The target was the FMN-binding protein from Nitrospina.

Target sequence: MLKKYFLAALLVLFSTGTSMNPAWGHVTPNVRLHTIREVVRQLLPTGKLFVKEVTLTPQQKARLQALDNWDTRTDHFKFYISRDENNRLQRVVTTMIEFTPHGFLVMAVALDANGKIQEAMLTDIQSEPLTWVDPVLKSAFIQEFQGKDSSMSLTLEPKWIKSFTGISQSFALSIANSVKKSAQLFDVVFK

Starting binder: MTALERYKSRKPGVEYPYDPDQDDAEDPFLEDPAREARDFLNSGGRRRAFLLWLRRDLRRFFGIR

Modelled complex:
């Protein structure tokens, strides 16, 4: 309880300036954990492969912006798609950049033709936060999303929140939000 | 046709055949996560990202979903 007030107060202090010192204002180099080639091979292991670039219509953009977990200026997305022998949609993979005060990360999320989450991978992260994310990557919490879709809450259960501490908890929440956003995006673009 | 030439010729909303062994490079000039992060943060995204992150922490703290 008291730790959370301290953390919340610290986060509020970070938001009070219009311009922060250089440590707040710069982006450390990207660390690529997986190339898109590796991502596609792991997440789309079968079927005929396609790539599709989508620019959201104003209506699609409004649907996503009405959700309380979206704050994006981008309306351009790239999808990697597998289709079966009969050209039916098999899987879709998209990448999603998630921004936090401690850095960005990029998740690749695979969904089936019905928008159910199959698998997710962290592909990129800023070098500075990498050590805080490592416990999250080694955990099985991402597997809890498997089989779920955007019609579900897709929030972290308290047991997972308690299994991480400090900045690692915040990154787990960010990863979960990235997975949730990918499922929501699928509904807007493919359904 | 090179991967870059295919990327430059793509039309929105159209599915194009993809070969990860030959098309492994995303457009290296447009798909730089670090550059996108800098542009987002420089456009006021730091404040928005912080507020979203704070909101998620408060939801966790108060048990709000």

All structures and outcomes here were computed by structure prediction, and none was measured.

The first design made the replacements Tyr18Phe and Pro33Leu. Binder Tyr18, in a loop, had rested against target Val40, Leu49, Phe50, Val51 and Tyr80, while Pro33, in helix 2, had met target Phe104, Val106 and Asp124. With both introduced, predicted binding held steady, and the starting binder was kept. The pose shifted and Leu33 settled against target Ile97 and Phe104. Phe18 retained the tyrosine's partners, so the hydroxyl appeared dispensable.

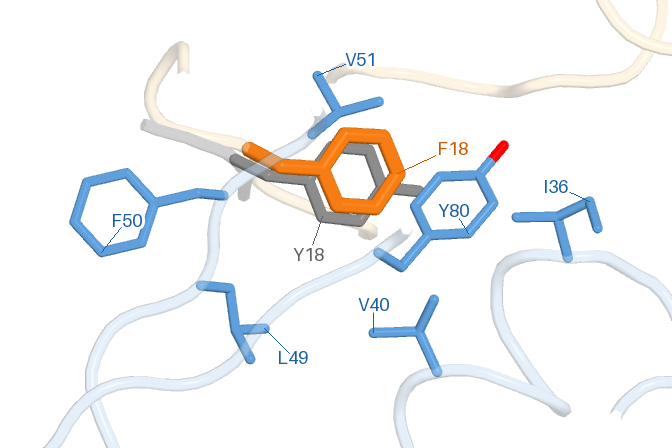
Tyr18Phe among target Val40, Leu49, Phe50, Val51 and Tyr80, with the old side chain gray, the new one orange and target residues blue. The close-ups each come from a single predicted structure, whose polar contacts are dashed; the text goes by what most predictions agree on, which may be fewer bonds.

Pro33Gln was paired with Arg60Phe, in helix 3, where the arginine had hydrogen-bonded to target Gln169. Together they improved predicted binding, giving a new best design so far. In a shifted pose, Gln33 hydrogen-bonded to the backbone of target His76, and Phe60 lay against target Thr155, Leu156, Ile161 and Leu173. An aromatic ring suits that largely nonpolar patch, but either replacement could have supplied the gain.

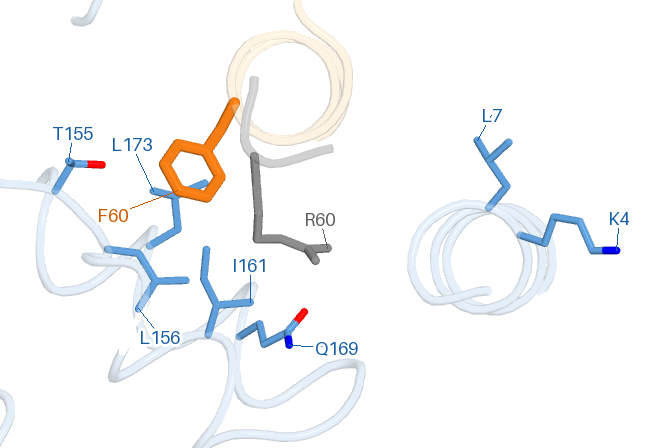
Arg60Phe with target Thr155, Leu156, Ile161, Gln169 and Leu173.

Phe50Met and Phe60Glu removed rings from helix 3, where binder Phe50 had touched target Leu13, Phe14 and Pro101. This design likely ranked alongside the best design so far as a binder, and was not adopted. Met50 only grazed target Pro101, and Glu60 kept just Leu173. Binder Phe61 moved onto target Ile161, perhaps compensating, but the result cautioned against crediting the earlier gain to Phe60 alone.

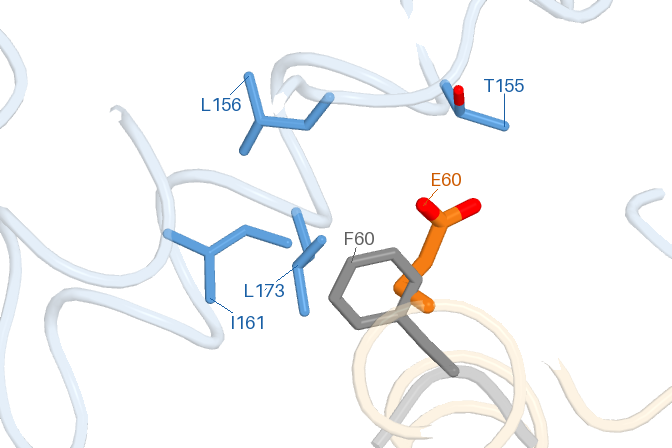
Phe60Glu with target Thr155, Leu156, Ile161 and Leu173.

Glu15Ser and Tyr18Asp both fell in the binder's loop. Glu15 had lain against target Phe50, Lys52 and Ile81 and formed a salt bridge with Arg83, while Tyr18 occupied its hydrophobic site. The prediction was looser binding, and the pair was dropped. Neither new residue held on to the target, the pose shifted, and the backbone hydrogen bonds from binder Gly13 and Tyr16 to target Glu53 and Val51 disappeared. The old side chains had probably helped anchor the loop along the target's strand.

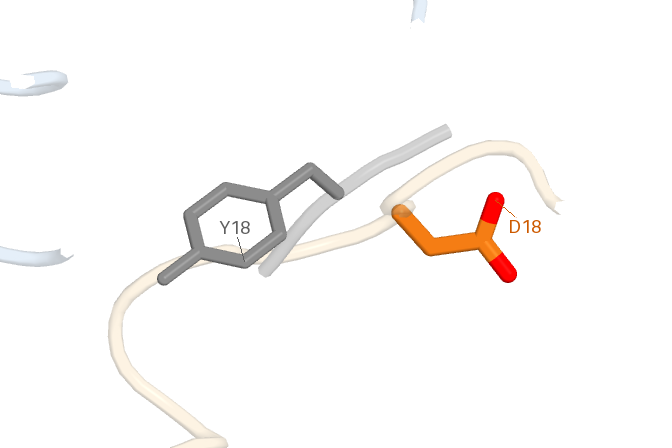
Tyr18Asp, with the old binder laid onto the new pose and no target residue near enough to be drawn.

Phe29Tyr and Leu41Gln changed helix 2. Binder Phe29 had contacted target Glu53, His76, Phe77 and Lys78, and Leu41 had covered target Phe99 and Gly103. These replacements impaired predicted binding and were discarded. Tyr29 kept its partners except Glu53, whereas Gln41 left Phe99 and made only glancing contacts. A polar amide is a poor substitute for leucine beside an aromatic ring, making it the likelier cause.

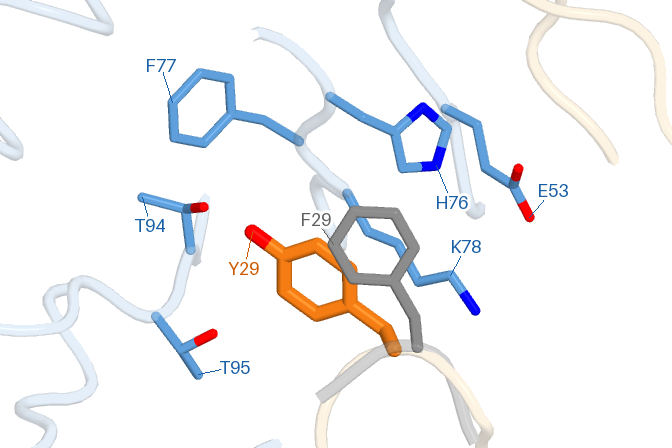
Phe29Tyr with target Glu53, His76, Phe77 and Lys78.

Phe29Met and Phe50Val revisited the binder rings beside target Phe77 and Phe14, respectively. The resulting binder was expected to be on a par with the best design so far, which stayed in place. Met29 reproduced the phenylalanine's contacts, and Val50 still reached target Phe14. Neither position seemed to require an aromatic side chain.

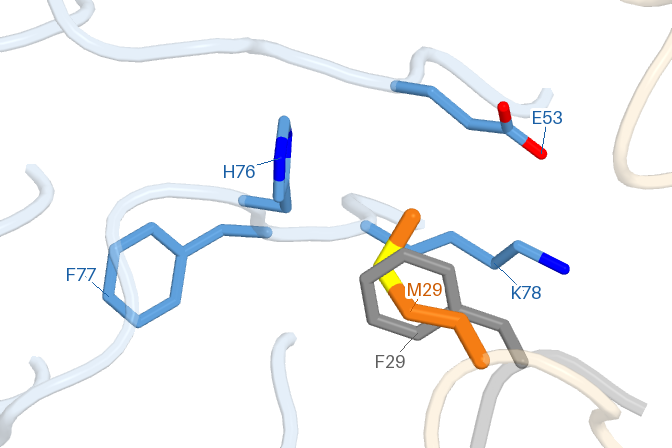
Phe29Met with target Glu53, His76, Phe77 and Lys78.

Gly13Ser came with Leu41Trp. Binder Gly13 had made a backbone hydrogen bond to target Glu53, and Leu41 had sat over target Phe99. The modelled result was weaker binding, so neither was retained. Ser13 touched target Lys52 and Val54, and the loop's pairing rearranged, with binder Val14 taking over the bond to Glu53. Trp41 met target Val27, Pro101, His102 and Gly103 but, like glutamine, left Phe99. That shared loss suggested leucine fitted best, although the disturbed loop could also have been responsible.

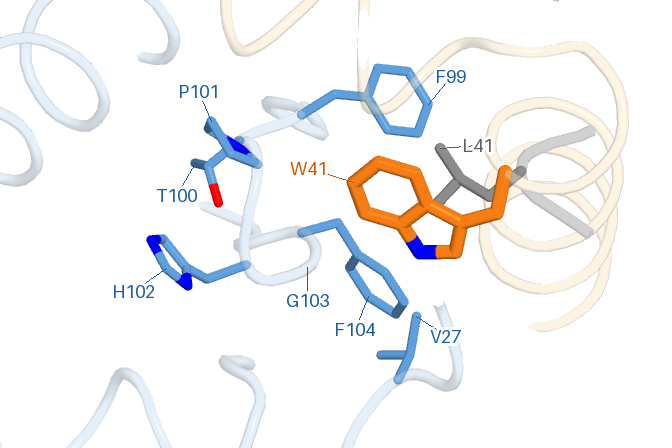
Leu41Trp with target Val27, Phe99, Pro101, His102 and Gly103.

Ala34Met in helix 2 accompanied Asp57Asn in helix 3. Binder Ala34 had touched target Phe104, while Asp57 had touched target Phe6 and hydrogen-bonded to Ser170. The pair strengthened predicted binding and was carried forward. Met34 stretched across target Phe104, Val106 and Asp124, and Asn57 kept the Ser170 bond without a charge. Fuller coverage of the nonpolar surface was a plausible explanation, though the replacements were not separated.

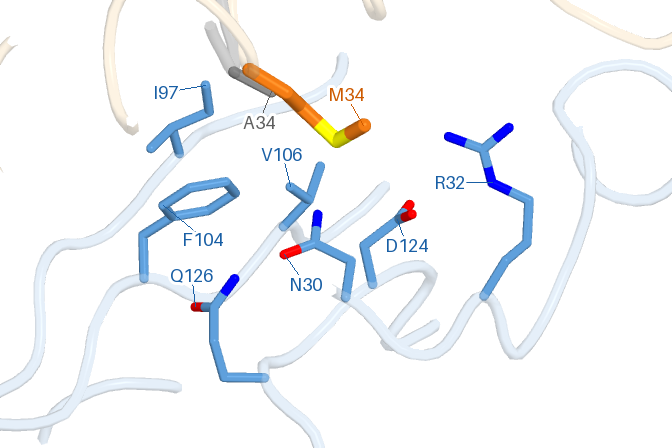
Ala34Met with target Phe104, Val106 and Asp124.

Asp21Gln and Met34Lys altered a loop aspartate that had paired with target Arg41 and the methionine over target Phe104. This binder was predicted to rank level with the best design so far and was set aside. Gln21 lost the salt bridge. Lys34 kept the methionine's partners and added a salt bridge to target Asp124, its long aliphatic stem apparently standing in for methionine. Gain and loss may have cancelled, or both may have been small.

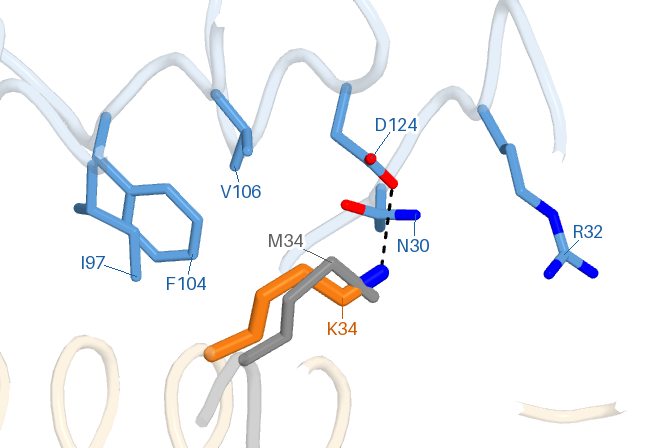
Met34Lys with target Phe104, Val106 and Asp124.

Pro12Phe and Leu54Phe enlarged peripheral binder residues. Pro12 had only brushed target Glu53 and Thr55, and Leu54 had had no regular partner. Predicted binding stayed much the same, and neither was kept. Neither ring found a lasting contact, so the added hydrophobic bulk probably had nothing to bury against.

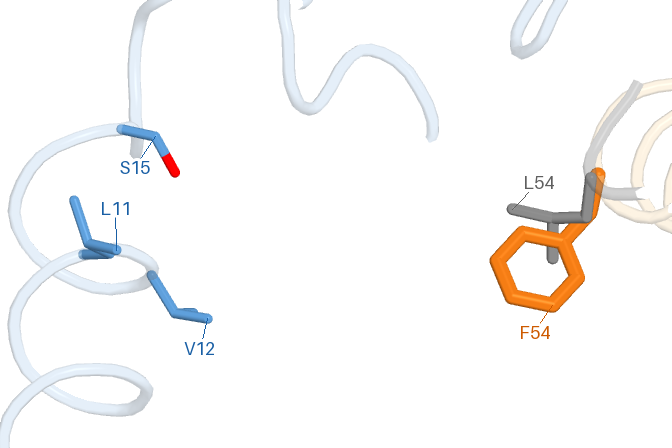
Leu54Phe with target Leu11, Val12 and Ser15.

Asp27Met was combined with Phe29Trp, at the position beside target Phe77. Binder Asp27 had touched target Ile36, formed a salt bridge with Lys78 and hydrogen-bonded to Tyr80. The replacements had no clear effect on predicted binding and were left behind. Met27 disengaged, suggesting that those polar bonds were expendable. Trp29 kept target His76, Phe77 and Lys78 but lost Glu53, as tyrosine had, which strengthened the suspicion that Leu41Gln had caused that earlier decline.

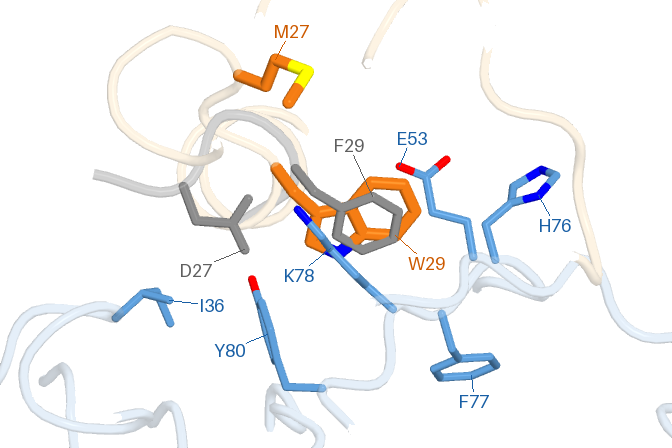
Phe29Trp and Asp27Met with target Ile36, Glu53, His76, Phe77, Lys78 and Tyr80.

Asn57Trp and Phe61Asp changed helix 3, where Asn57 had bonded to target Ser170 and Phe61 had skimmed target Lys4. The design probably stood level with the best design so far as a binder, and did not displace it. Trp57 traded the hydrogen bond for contact with target Gln169, Ser170 and Leu173, perhaps an even exchange, while Asp61 found no partner.

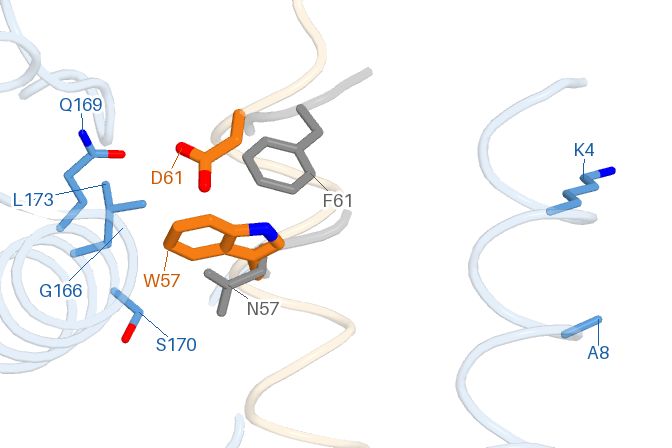
Asn57Trp and Phe61Asp with target Lys4, Gln169, Ser170 and Leu173.

Tyr16Phe was tried with Asp21Gln. Binder Tyr16 had bonded through its backbone to target Val51, and Asp21 had paired with target Arg41. Computed binding was about unchanged, and the pair was not taken up. Phe16 preserved the backbone bond, which needs no hydroxyl. Gln21 again lost the salt bridge, this time without a new one elsewhere, implying that it contributed little.

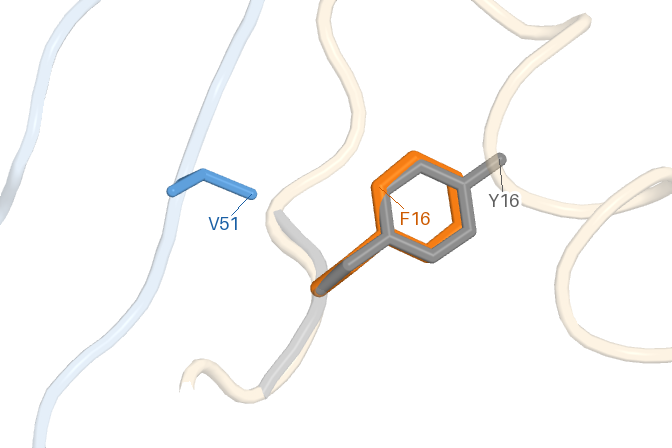
Tyr16Phe with target Val51.

Pro28Leu in helix 2 and Arg55Lys in helix 3 replaced binder residues that had no persistent target contact at this stage. They improved predicted binding by a large margin, making this the best design so far. Leu28 remained off the target and Lys55 only brushed target Asp68, so direct contacts did not explain the gain. Elsewhere, binder Asp21 gained a salt bridge with target Arg37, and Glu26 gained a backbone hydrogen bond to target Lys78. Removing the proline may have let the neighboring backbone settle differently, but neither replacement was tested alone.

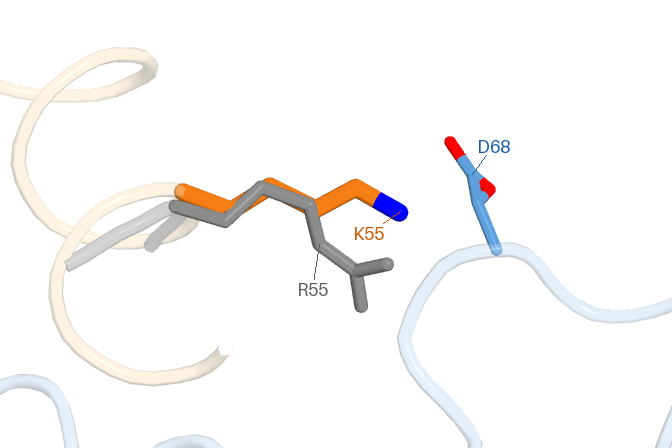
Arg55Lys with target Asp68.

Met34Glu was paired with Arg48Ile. Binder Met34 had spanned target Phe104, Val106 and Asp124, while Arg48 had been free of the target. With these replacements the binder likely fell below the best design so far, and both were rejected. Ile48 stayed unengaged. Glu34 formed a salt bridge with target Arg32 and kept Phe104, but lost Val106 and brought a negative charge near Asp124. Since lysine had been tolerated here, repulsion and poorer nonpolar coverage were reasonable suspects.

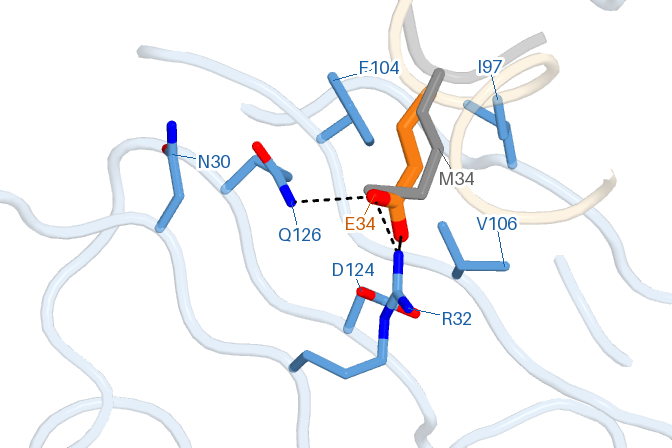
Met34Glu with target Arg32, Phe104, Val106 and Asp124.

Glu26Arg came with Phe61His. Binder Glu26, although close to the like-charged target Glu53, had held target Lys78 through a salt bridge and a backbone hydrogen bond, and Phe61 by now leaned on target Gln169. Binding was predicted to loosen, and the pair was dropped. Arg26 lost its hold, as might be expected of a positive charge facing lysine, and His61 scarcely reached Gln169. Position 61 had earlier tolerated aspartate, which pointed tentatively to the charge reversal at 26.

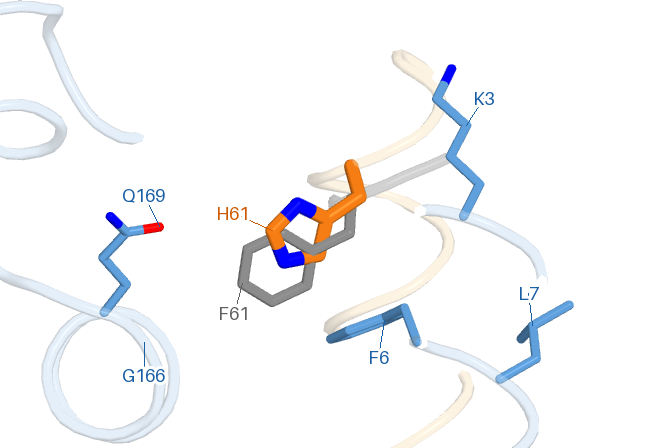
Phe61His with target Leu7 and Gln169.

The overall best design carried Pro28Leu, Pro33Gln, Ala34Met, Arg55Lys, Asp57Asn and Arg60Phe. It was predicted to bind far better than the starting binder, with a confidently modelled interface.

Final binder: MTALERYKSRKPGVEYPYDPDQDDAEDLFLEDQMREARDFLNSGGRRRAFLLWLKRNLRFFFGIR

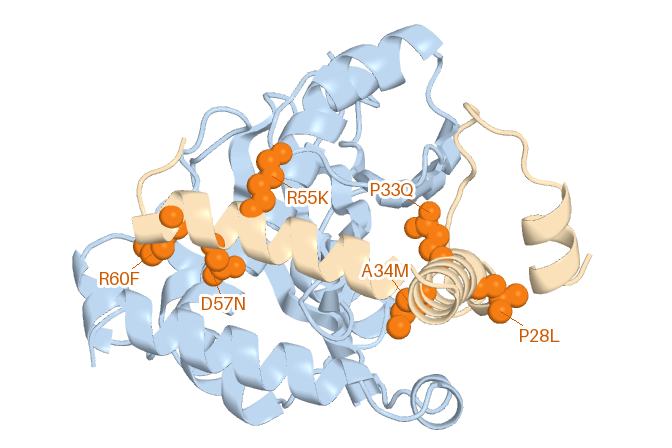
The whole final complex, with the target pale blue, the binder pale orange and the side chains that differ from the start as orange spheres.

The predictions favored a binder loop paired by backbone hydrogen bonds with the target strand from Leu49 to Glu53. That loop did best with Gly13 retained, Glu15 beside target Arg83, and tyrosine or phenylalanine at 18 against target Val40, Leu49 and Tyr80. In helix 2 they favored an acidic residue at 26 for target Lys78, a sizeable nonpolar side chain at 29, glutamine at 33 near target His76, methionine or lysine at 34 across target Phe104, Val106 and Asp124, and leucine at 41 over target Phe99. Leucine at 28 and lysine at 55 were worth keeping together, although their benefit was unexplained.

Helix 3 held the target with Trp53 against target Leu10 and Pro101, Arg56 against target Asp71 and Glu98, and Phe60 on the patch around target Ile161. The first two were never varied, and positions 50, 57 and 60 were permissive. The replacements to avoid, each seen only as part of a pair, were small polar or acidic residues at 15 and 18, serine at 13, arginine at 26, glutamate at 34, and glutamine or tryptophan at 41.